# Fitting a helical minibinder to an EthD domain protein

This site on an EthD domain-containing protein from Pseudomonadaceae poses a mixed chemical problem. Leucine, valine and isoleucine side chains lie among serines and glutamines, so a binder has to cover greasy surface while compensating any polar groups it takes away from water. All structures and binding effects here are computed, so treat them as plausible estimates rather than measurements.

Target sequence: MTKVFTLLHRRSGWSGAQFSEYWATIHKEHALDLAREGFFTGYIQNHLISDLRASGWPAADGIPEIWTPTADSLAELAASELYQQGAAKDEPNFTSGKIVSYVGDEGPERVLGVLSCPTPGIRHLLFAHADSQRQFGQITGILEQCNQGRAADVYSISHAAGERAQGVLCSGFWDDVKAAQQGVSVLASLLLQLPGVRPLNAGLYKSMVIVRPQCDQRVT

Starting binder, 65 residues: MSRRERRERREQRRIRKETLKELRDAAPAFGSKKSLEGWKEFLKKFFKENNPDFADEVAEFLKEL

Backbone model:
């Protein structure tokens, strides 16, 4: 089983609220059609609530988080008529067309802390390009110091287009927006001090479970 | 000093001030004096290793937290 994170950006002239409403209501139905046909077995919508663009970090307006049966399932989904006539046709109605997907294993490479509540709705999602296992270790160590004993997962990710670009996703779980904002801001600031680490995305997100994944340790 | 060098120094100073602000804003979320002091020790080591020109300023600032 494979985990996929996709970065979506809102259509020109749209507010974040317009993007989030369309994605969670109209576009969601296309995703549910794909799930019914077995293209993915879990789906979480991560909706942007706070960004760090002023600090030099790009931010996607939405991050679909999906579980696919195999690594090949993503390519099969992308080539499917159901996707092409549904979700793909609908994407220009609410996105800029700038869409990037990252792929990792079904589980995180590193698990930090324990959930303080069964269903945390506030996530920080920080993506960084890192060229080496040493940089992965540095980023993980910084997250461990900044997450304040809270739960976090670290994924090794790669670009879905088959290019071998190594990256890191730090996924923190919070129950307080102010604490989460402060925690992610410090993490993001420290990572910019590391040579060779390139910022790909940072923000706070509100998670909506659309299709409950069966194998995620953090979703109960 | 060239115009480019003056601009780079101003931007560096802005980034450093912003970094210190983020460190101050995060300190209250540490729930114990022990966890706060552990975090401060990590930061001193981190800046010595990764940005030594800023490290002394950070160490002095952390005394105020």
């Amino acid at each position: 089983m494979t985990k996929v994170f996709t970065l979506l950006h809102r259509r020109s002239g749209w507010s974040g609220a317009q993007f989030s409403e369309y994605w969670a209501t109209i576009h969601k139905e296309h995703a549910l059609d794909l799930a019914r046909e077995g293209f993915f077995t879990g789906y979480i919508q991560n909706h942007l609530i706070s960004d760090l663009r002023a600090s030099g970090w790009p931010a996607a307006d939405g991050i679909p988080e999906i579980w696919t049966p195999t690594a090949d399932s993503l390519a099969e989904l992308a080539a499917s008529e159901l996707y092409q006539q549904g979700a793909a046709k609908d994407e220009p109605n609410f996105t800029s067309g700038k869409i990037v997907s990252y792929v990792g294993d079904e589980g995180p490479e590193r698990v930090l802390g324990v959930l303080s509540c069964p269903t945390p709705g506030i996530r920080h999602l920080l993506f960084a390009h890192a060229d080496s296992q040493r940089q992965f270790g540095q980023i993980t160590g910084i997250l461990e110091q900044c997450n304040q004993g809270r739960a976090a997962d670290v994924y090794s990710i790669s670009h879905a287009a088959g290019e071998r670009a190594q990256g890191v996703l730090c996924s923190g779980f919070w129950d307080d927006v102010k604490a989460a904002q402060q925690g992610v801001s410090v993490l993001a600031s420290l990572l910019l001090q590391l040579p060779g680490v390139r910022p790909l995305n940072a923000g706070l997100y509100k998670s909506m479970v659309i299709v409950r994944p069966q194998c995620d340790q953090r979703v109960t | 000093m060239s115009r480019r060098e003056r601009r780079e120094r101003r931007e560096q100073r802005r980034i450093r001030k912003e970094t210190l602000k983020e460190l101050r804003d995060a300190a209250p979320a540490f729930g114990s004096k022990k966890s706060l002091e552990g975090w401060k020790e990590f930061l001193k080591k981190f800046f010595k290793e990764n940005n030594p020109d800023f490290a002394d300023e950070v160490a002095e600032f952390l005394k105020e937290l």

At the start, the binder's second helix lays Phe42, Leu43, Phe46 and Phe47 over the target patch around Ile142, Leu190 and Leu194, while its first helix passes target Ser185 and Val186. Each round changes the parent sequence, meaning the best design so far.

## Round 1: E18Q + F30R

With E18Q + F30R, predicted affinity rises sharply, and the pair enters the parent sequence. In the binder's loop, Phe30 only grazes target Gln145, whereas Arg30 hydrogen-bonds to its backbone, something a phenyl ring cannot do. On the first helix, Gln18 rests against target Ala54, replacing a faint contact with Ser55. Binder Glu22 also gains hydrogen bonds to target Ser55 and Ser189. The backbone bond is an attractive explanation, but this round cannot separate the two changes.

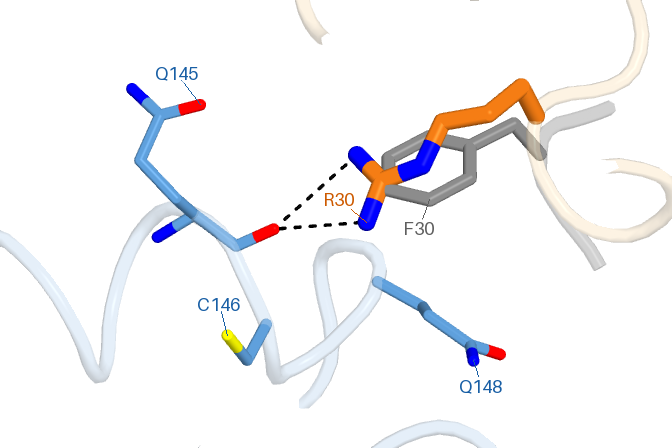
F30R beside target Gln145, Cys146 and Gln148, with the old side chain in gray, the new one in orange and target residues in blue. Here and below, any dashes link polar atoms that lie close in one sampled model; some don't hold up in repeat predictions, and the text doesn't count them.

## Round 2: Q18V + T19S

Q18V + T19S ranks far lower and is dropped. Binder position 18 moves from target Ala54 to Ser189 and Gln193, while Ser19 loses threonine's light touch on Ser189. The hydrogen bonds from binder Glu22 to target Ser55 and from the binder's Asp25 backbone to target Gln182 disappear. Together these suggest that the first helix settles into a less favorable position.

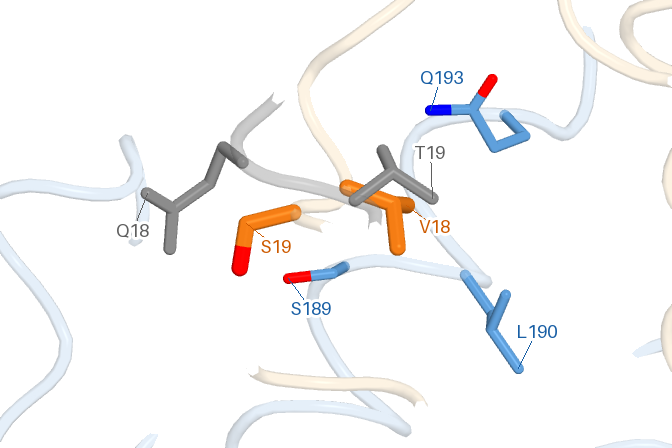
Q18V + T19S near target Ser189, Leu190 and Gln193, with the old binder superimposed on the new pose.

## Round 3: W39V + N50Q

W39V + N50Q is expected to reduce affinity greatly, so the parent sequence stays. Beforehand, binder Trp39 lies against target Val186, and Asn50 skims the region around target Gln138 and Leu194. The variant cannot be placed reliably on the target, leaving no new contacts to interpret. Losing the large indole ring is a plausible cause, though Gln50 may contribute.

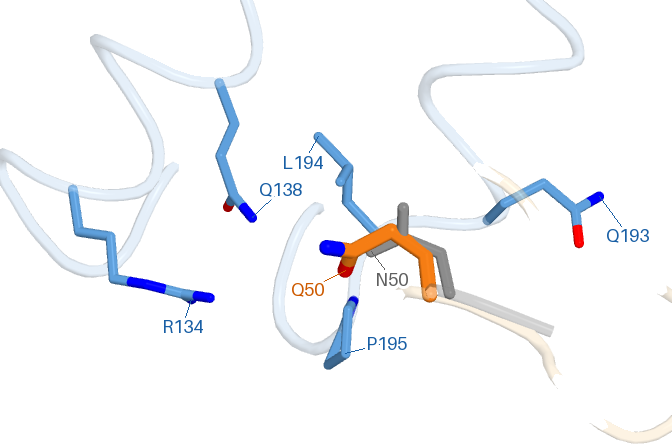
N50Q with target Arg134, Gln138, Gln193, Leu194 and Pro195.

## Round 4: E22A + A29L

E22A + A29L is expected to enhance affinity, and both changes carry forward. Binder Ala22 gives up glutamate's hydrogen bonds to target Ser55 and Ser189 and sits against Ser185 and Val186. Binder Leu29 reaches target Ala179 and Gln182, where alanine merely brushes Gln148. Binder Ser35 also gains a hydrogen bond to that glutamine. Closer nonpolar packing may outweigh the lost bonds, especially since stripping water from a carboxylate is costly.

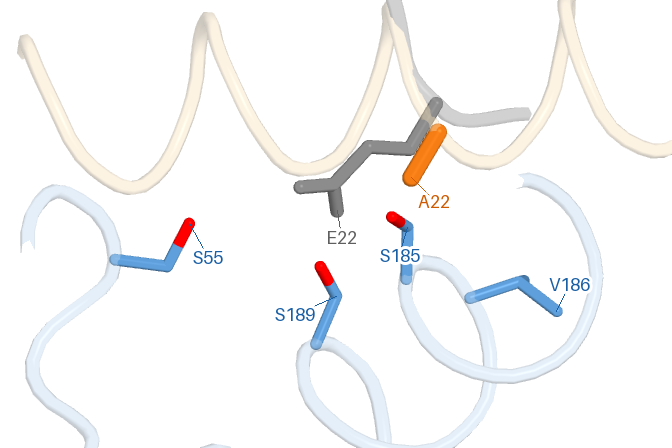
E22A among target Ser55, Ser185, Val186 and Ser189.

## Round 5: A22L

Predicted affinity falls steeply with A22L, and alanine stays. Binder Leu22 still touches target Ser185 but loses Val186, as does binder Trp39. Since this is a single change, the penalty belongs to position 22. The likely reason is that leucine is too bulky for such a close approach between helices.

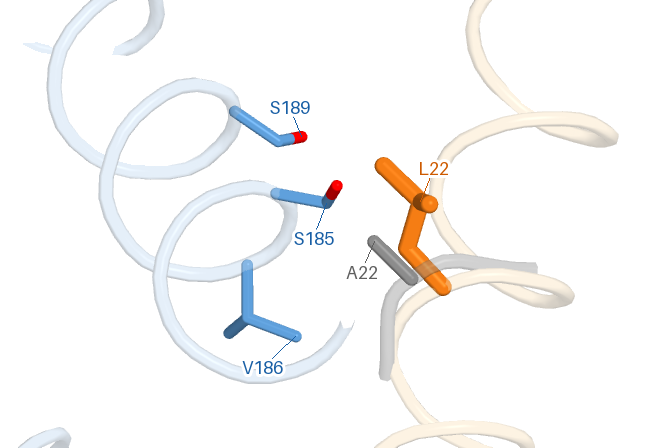
A22L opposite target Ser185, Val186 and Ser189.

## Round 6: W39L + F46I

W39L + F46I is predicted to be very harmful and is discarded. Binder Phe46 spans target Ile142, Leu190, Gln193 and Leu194, whereas Ile46 hardly reaches Leu194. Binder Leu39 loses tryptophan's contact with target Val186 and only grazes Gln145. Both replacements remain hydrophobic, which suggests that the reach and shape of one or both rings matter.

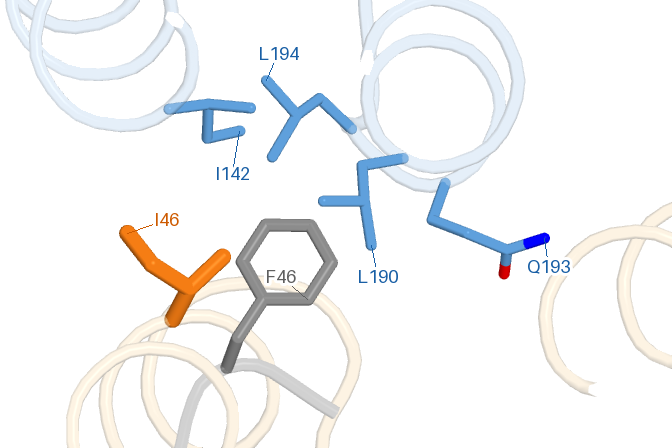
F46I beside target Ile142, Leu190, Gln193 and Leu194.

## Round 7: A26Q + G31T

The A26Q + G31T variant ranks far below the parent sequence, which is retained. Binder Gln26 keeps alanine's contact with target Val186 and adds a hydrogen bond to the Cys146 backbone. However, binder Thr31 loses glycine's slight contact with target Gln148, and binder Ser35 loses its bond there. Glutamine may crowd this corner, or threonine may resist a loop shape that glycine allows.

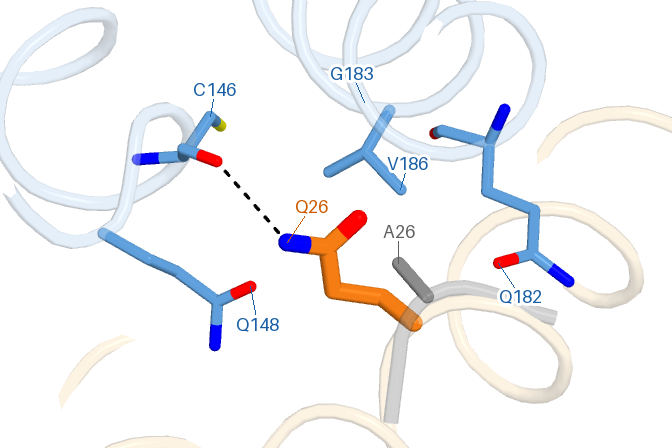
A26Q with target Cys146, Gln148, Gln182, Gly183 and Val186.

## Round 8: R16N

R16N is expected to help, and it joins the parent sequence. Binder Arg16 has no stable partner on the target, while Asn16 hydrogen-bonds to target Gln193. Nearby, binder Gln12 also bonds to Gln193, and binder Ile15 and Gln18 settle against target Leu192 and Ser55, respectively. A short, neutral amide apparently lets this whole stretch of helix sit better.

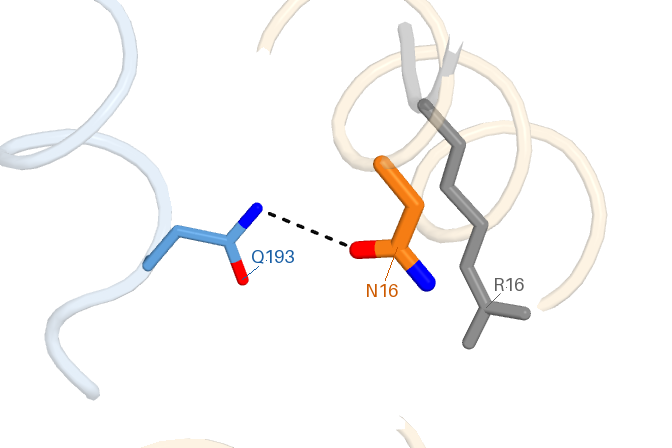
R16N next to target Gln193.

## Round 9: Q12M

Q12M is predicted to be harmless but brings no gain, so glutamine stays. The hydrogen bond from binder Gln12 to target Gln193 gives way to a glancing methionine contact. That bond seems dispensable, perhaps because Gln193 has other partners, including binder Asn16.

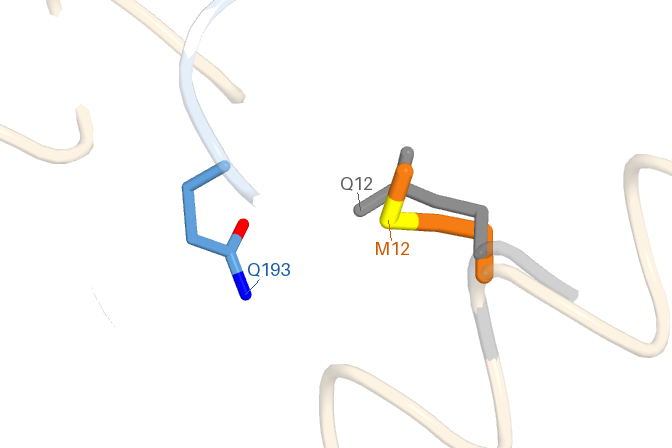
Q12M next to target Gln193.

## Round 10: I15R + R30Y

I15R + R30Y is expected to hurt and is not kept. Binder Arg15 loses isoleucine's packing against target Leu192, and the first helix sheds hydrogen bonds to target Gln193 and Ser55. Binder Tyr30 stays against target Gln148 and bonds to the backbone of Cys146 instead of Gln145. The losses cluster around position 15, making it the likelier cause, though neither change is isolated.

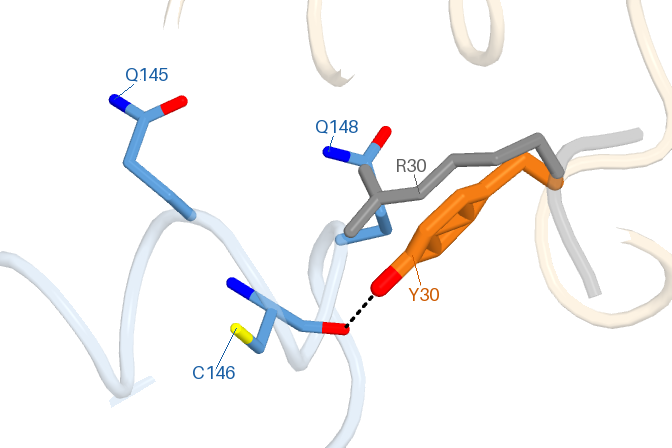
R30Y beside target Gln145, Cys146 and Gln148.

## Round 11: N16S + L43I

Under N16S + L43I, predicted affinity falls a long way, leaving the parent sequence as it is. Binder Ser16 still bonds to target Gln193, and binder Ile43 still meets target Leu190, so the direct contacts do not explain the result. Elsewhere, binder Phe47 loses Leu190 and binder Gln18 loses a bond to target Ser55, hinting that altered side-chain length or branching disturbs the neighbors.

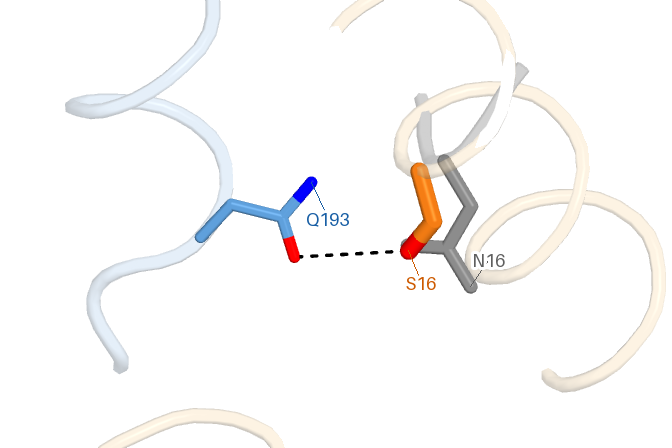
N16S next to target Gln193.

## Round 12: Q18E

Q18E leaves predicted affinity about level and is not adopted. Binder Glu18 still touches and hydrogen-bonds to target Ser55, though it lacks glutamine's bond to the backbone. Because this reverses half of round 1, it suggests that F30R supplies most of that gain, with the caveat that the surrounding sequence now differs.

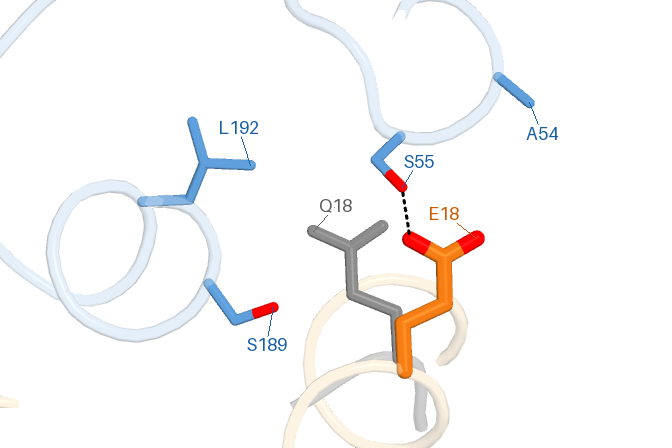
Q18E with target Ala54, Ser55, Ser189 and Leu192.

## Round 13: A22L

A22L, now in a parent sequence carrying Asn16, again ranks far lower and is rejected. Binder Leu22 keeps target Ser185 and loses Val186, as before, while binder Thr19 trades packing against target Ser189 for a hydrogen bond. The same penalty in two backgrounds strengthens the inference that space here is tight.

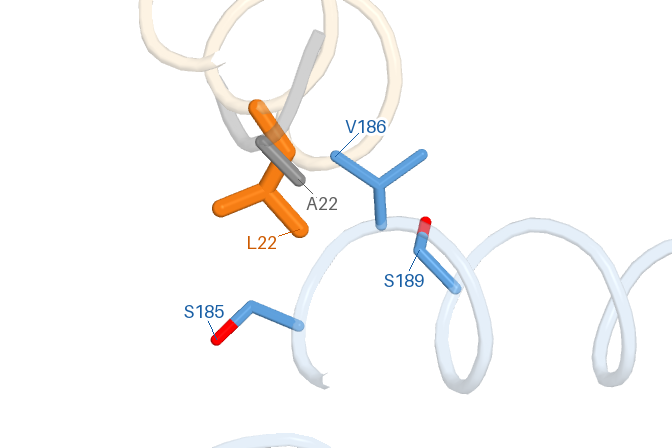
A22L facing target Ser185, Val186 and Ser189.

## Round 14: I15M + R30K

I15M + R30K is expected to reduce affinity substantially, and neither change carries forward. Binder Met15 keeps the contact with target Leu192. Binder Lys30 keeps the bond to the target's Gln145 backbone but loses arginine's packing against Gln148. Binder Gln12, Gln18 and Ser35 also lose hydrogen bonds. Lysine lacks arginine's flat guanidinium group and methionine is floppier than isoleucine, so either could loosen the fit.

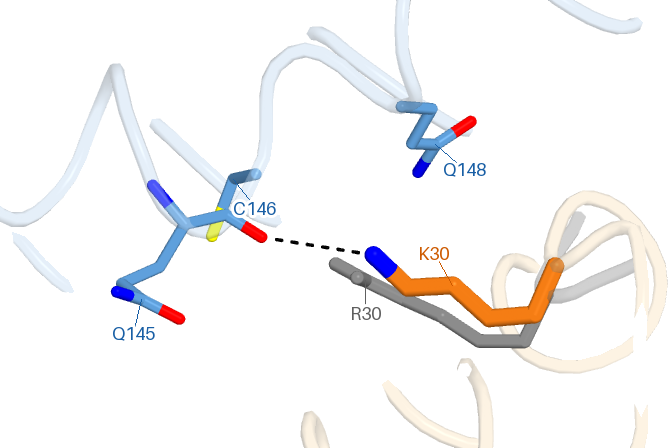
R30K beside target Gln145, Cys146 and Gln148.

## Round 15: Q18M + R30Y

Q18M + R30Y ranks about even with the parent sequence, which stays. Binder Met18 rests on target Ser55 without glutamine's hydrogen bonds. Binder Tyr30 again shifts the backbone bond from target Gln145 to Cys146 and lies against Cys146 and Gln148. Unless the changes offset each other, tyrosine can stand in for arginine, which further implicates I15R in round 10.

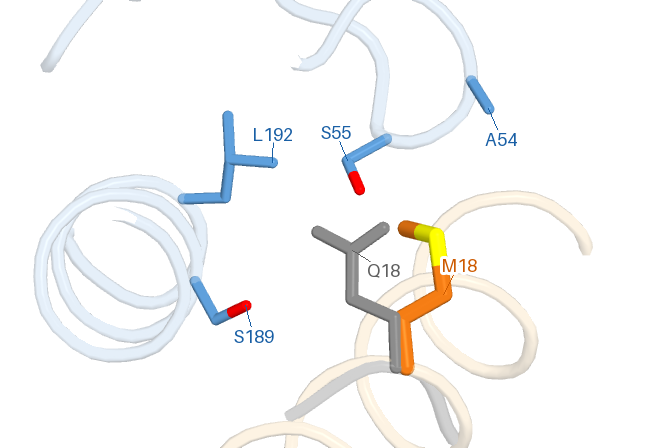
Q18M with target Ala54, Ser55, Ser189 and Leu192.

## What this target wants from a binder

The best design is the one from round 8, carrying R16N + E18Q + E22A + A29L + F30R. It ranks far higher than the start, and its interface is predicted with confidence.

Final sequence: MSRRERRERREQRRINKQTLKALRDAAPLRGSKKSLEGWKEFLKKFFKENNPDFADEVAEFLKEL

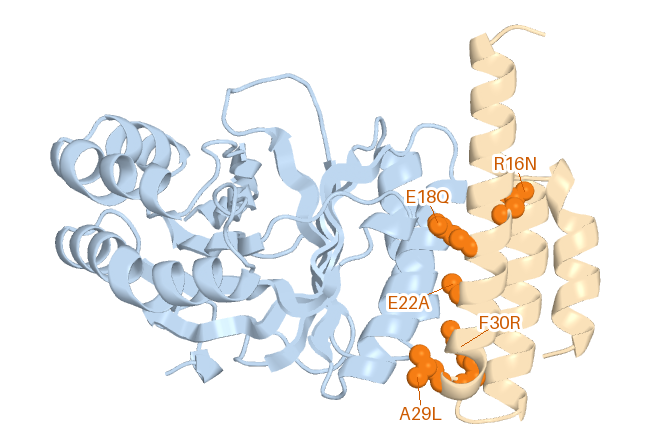
The final complex, with the target in pale blue, the binder in pale orange and side chains that differ from the start as orange spheres.

On the binder's second helix, the predictions favor keeping large hydrophobic side chains: Trp39 against target Val186, and Phe42, Leu43, Phe46 and Phe47 across the target's Ile142, Leu190 and Leu194 patch. Every variant that shrinks or reshapes this set ranks far lower, although each carries two changes.

On the first helix, they favor a small Ala22 against target Ser185 and Val186, together with Leu29 reaching target Ala179 and Gln182. Binder Asn16 offers a short amide to target Gln193, and a nonpolar residue like Ile15 appears to suit target Leu192. In the loop, position 30 seems to need a flat hydrogen-bond donor, arginine or tyrosine, that reaches the target backbone while covering Gln148. Binder positions 12 and 18 are more forgiving, although the pair containing Val18 fares badly.

The predictions argue most clearly against leucine at binder position 22. They also discourage enlarging positions 26 and 31 together, and assuming that a conservative substitution is safe because its own contacts survive.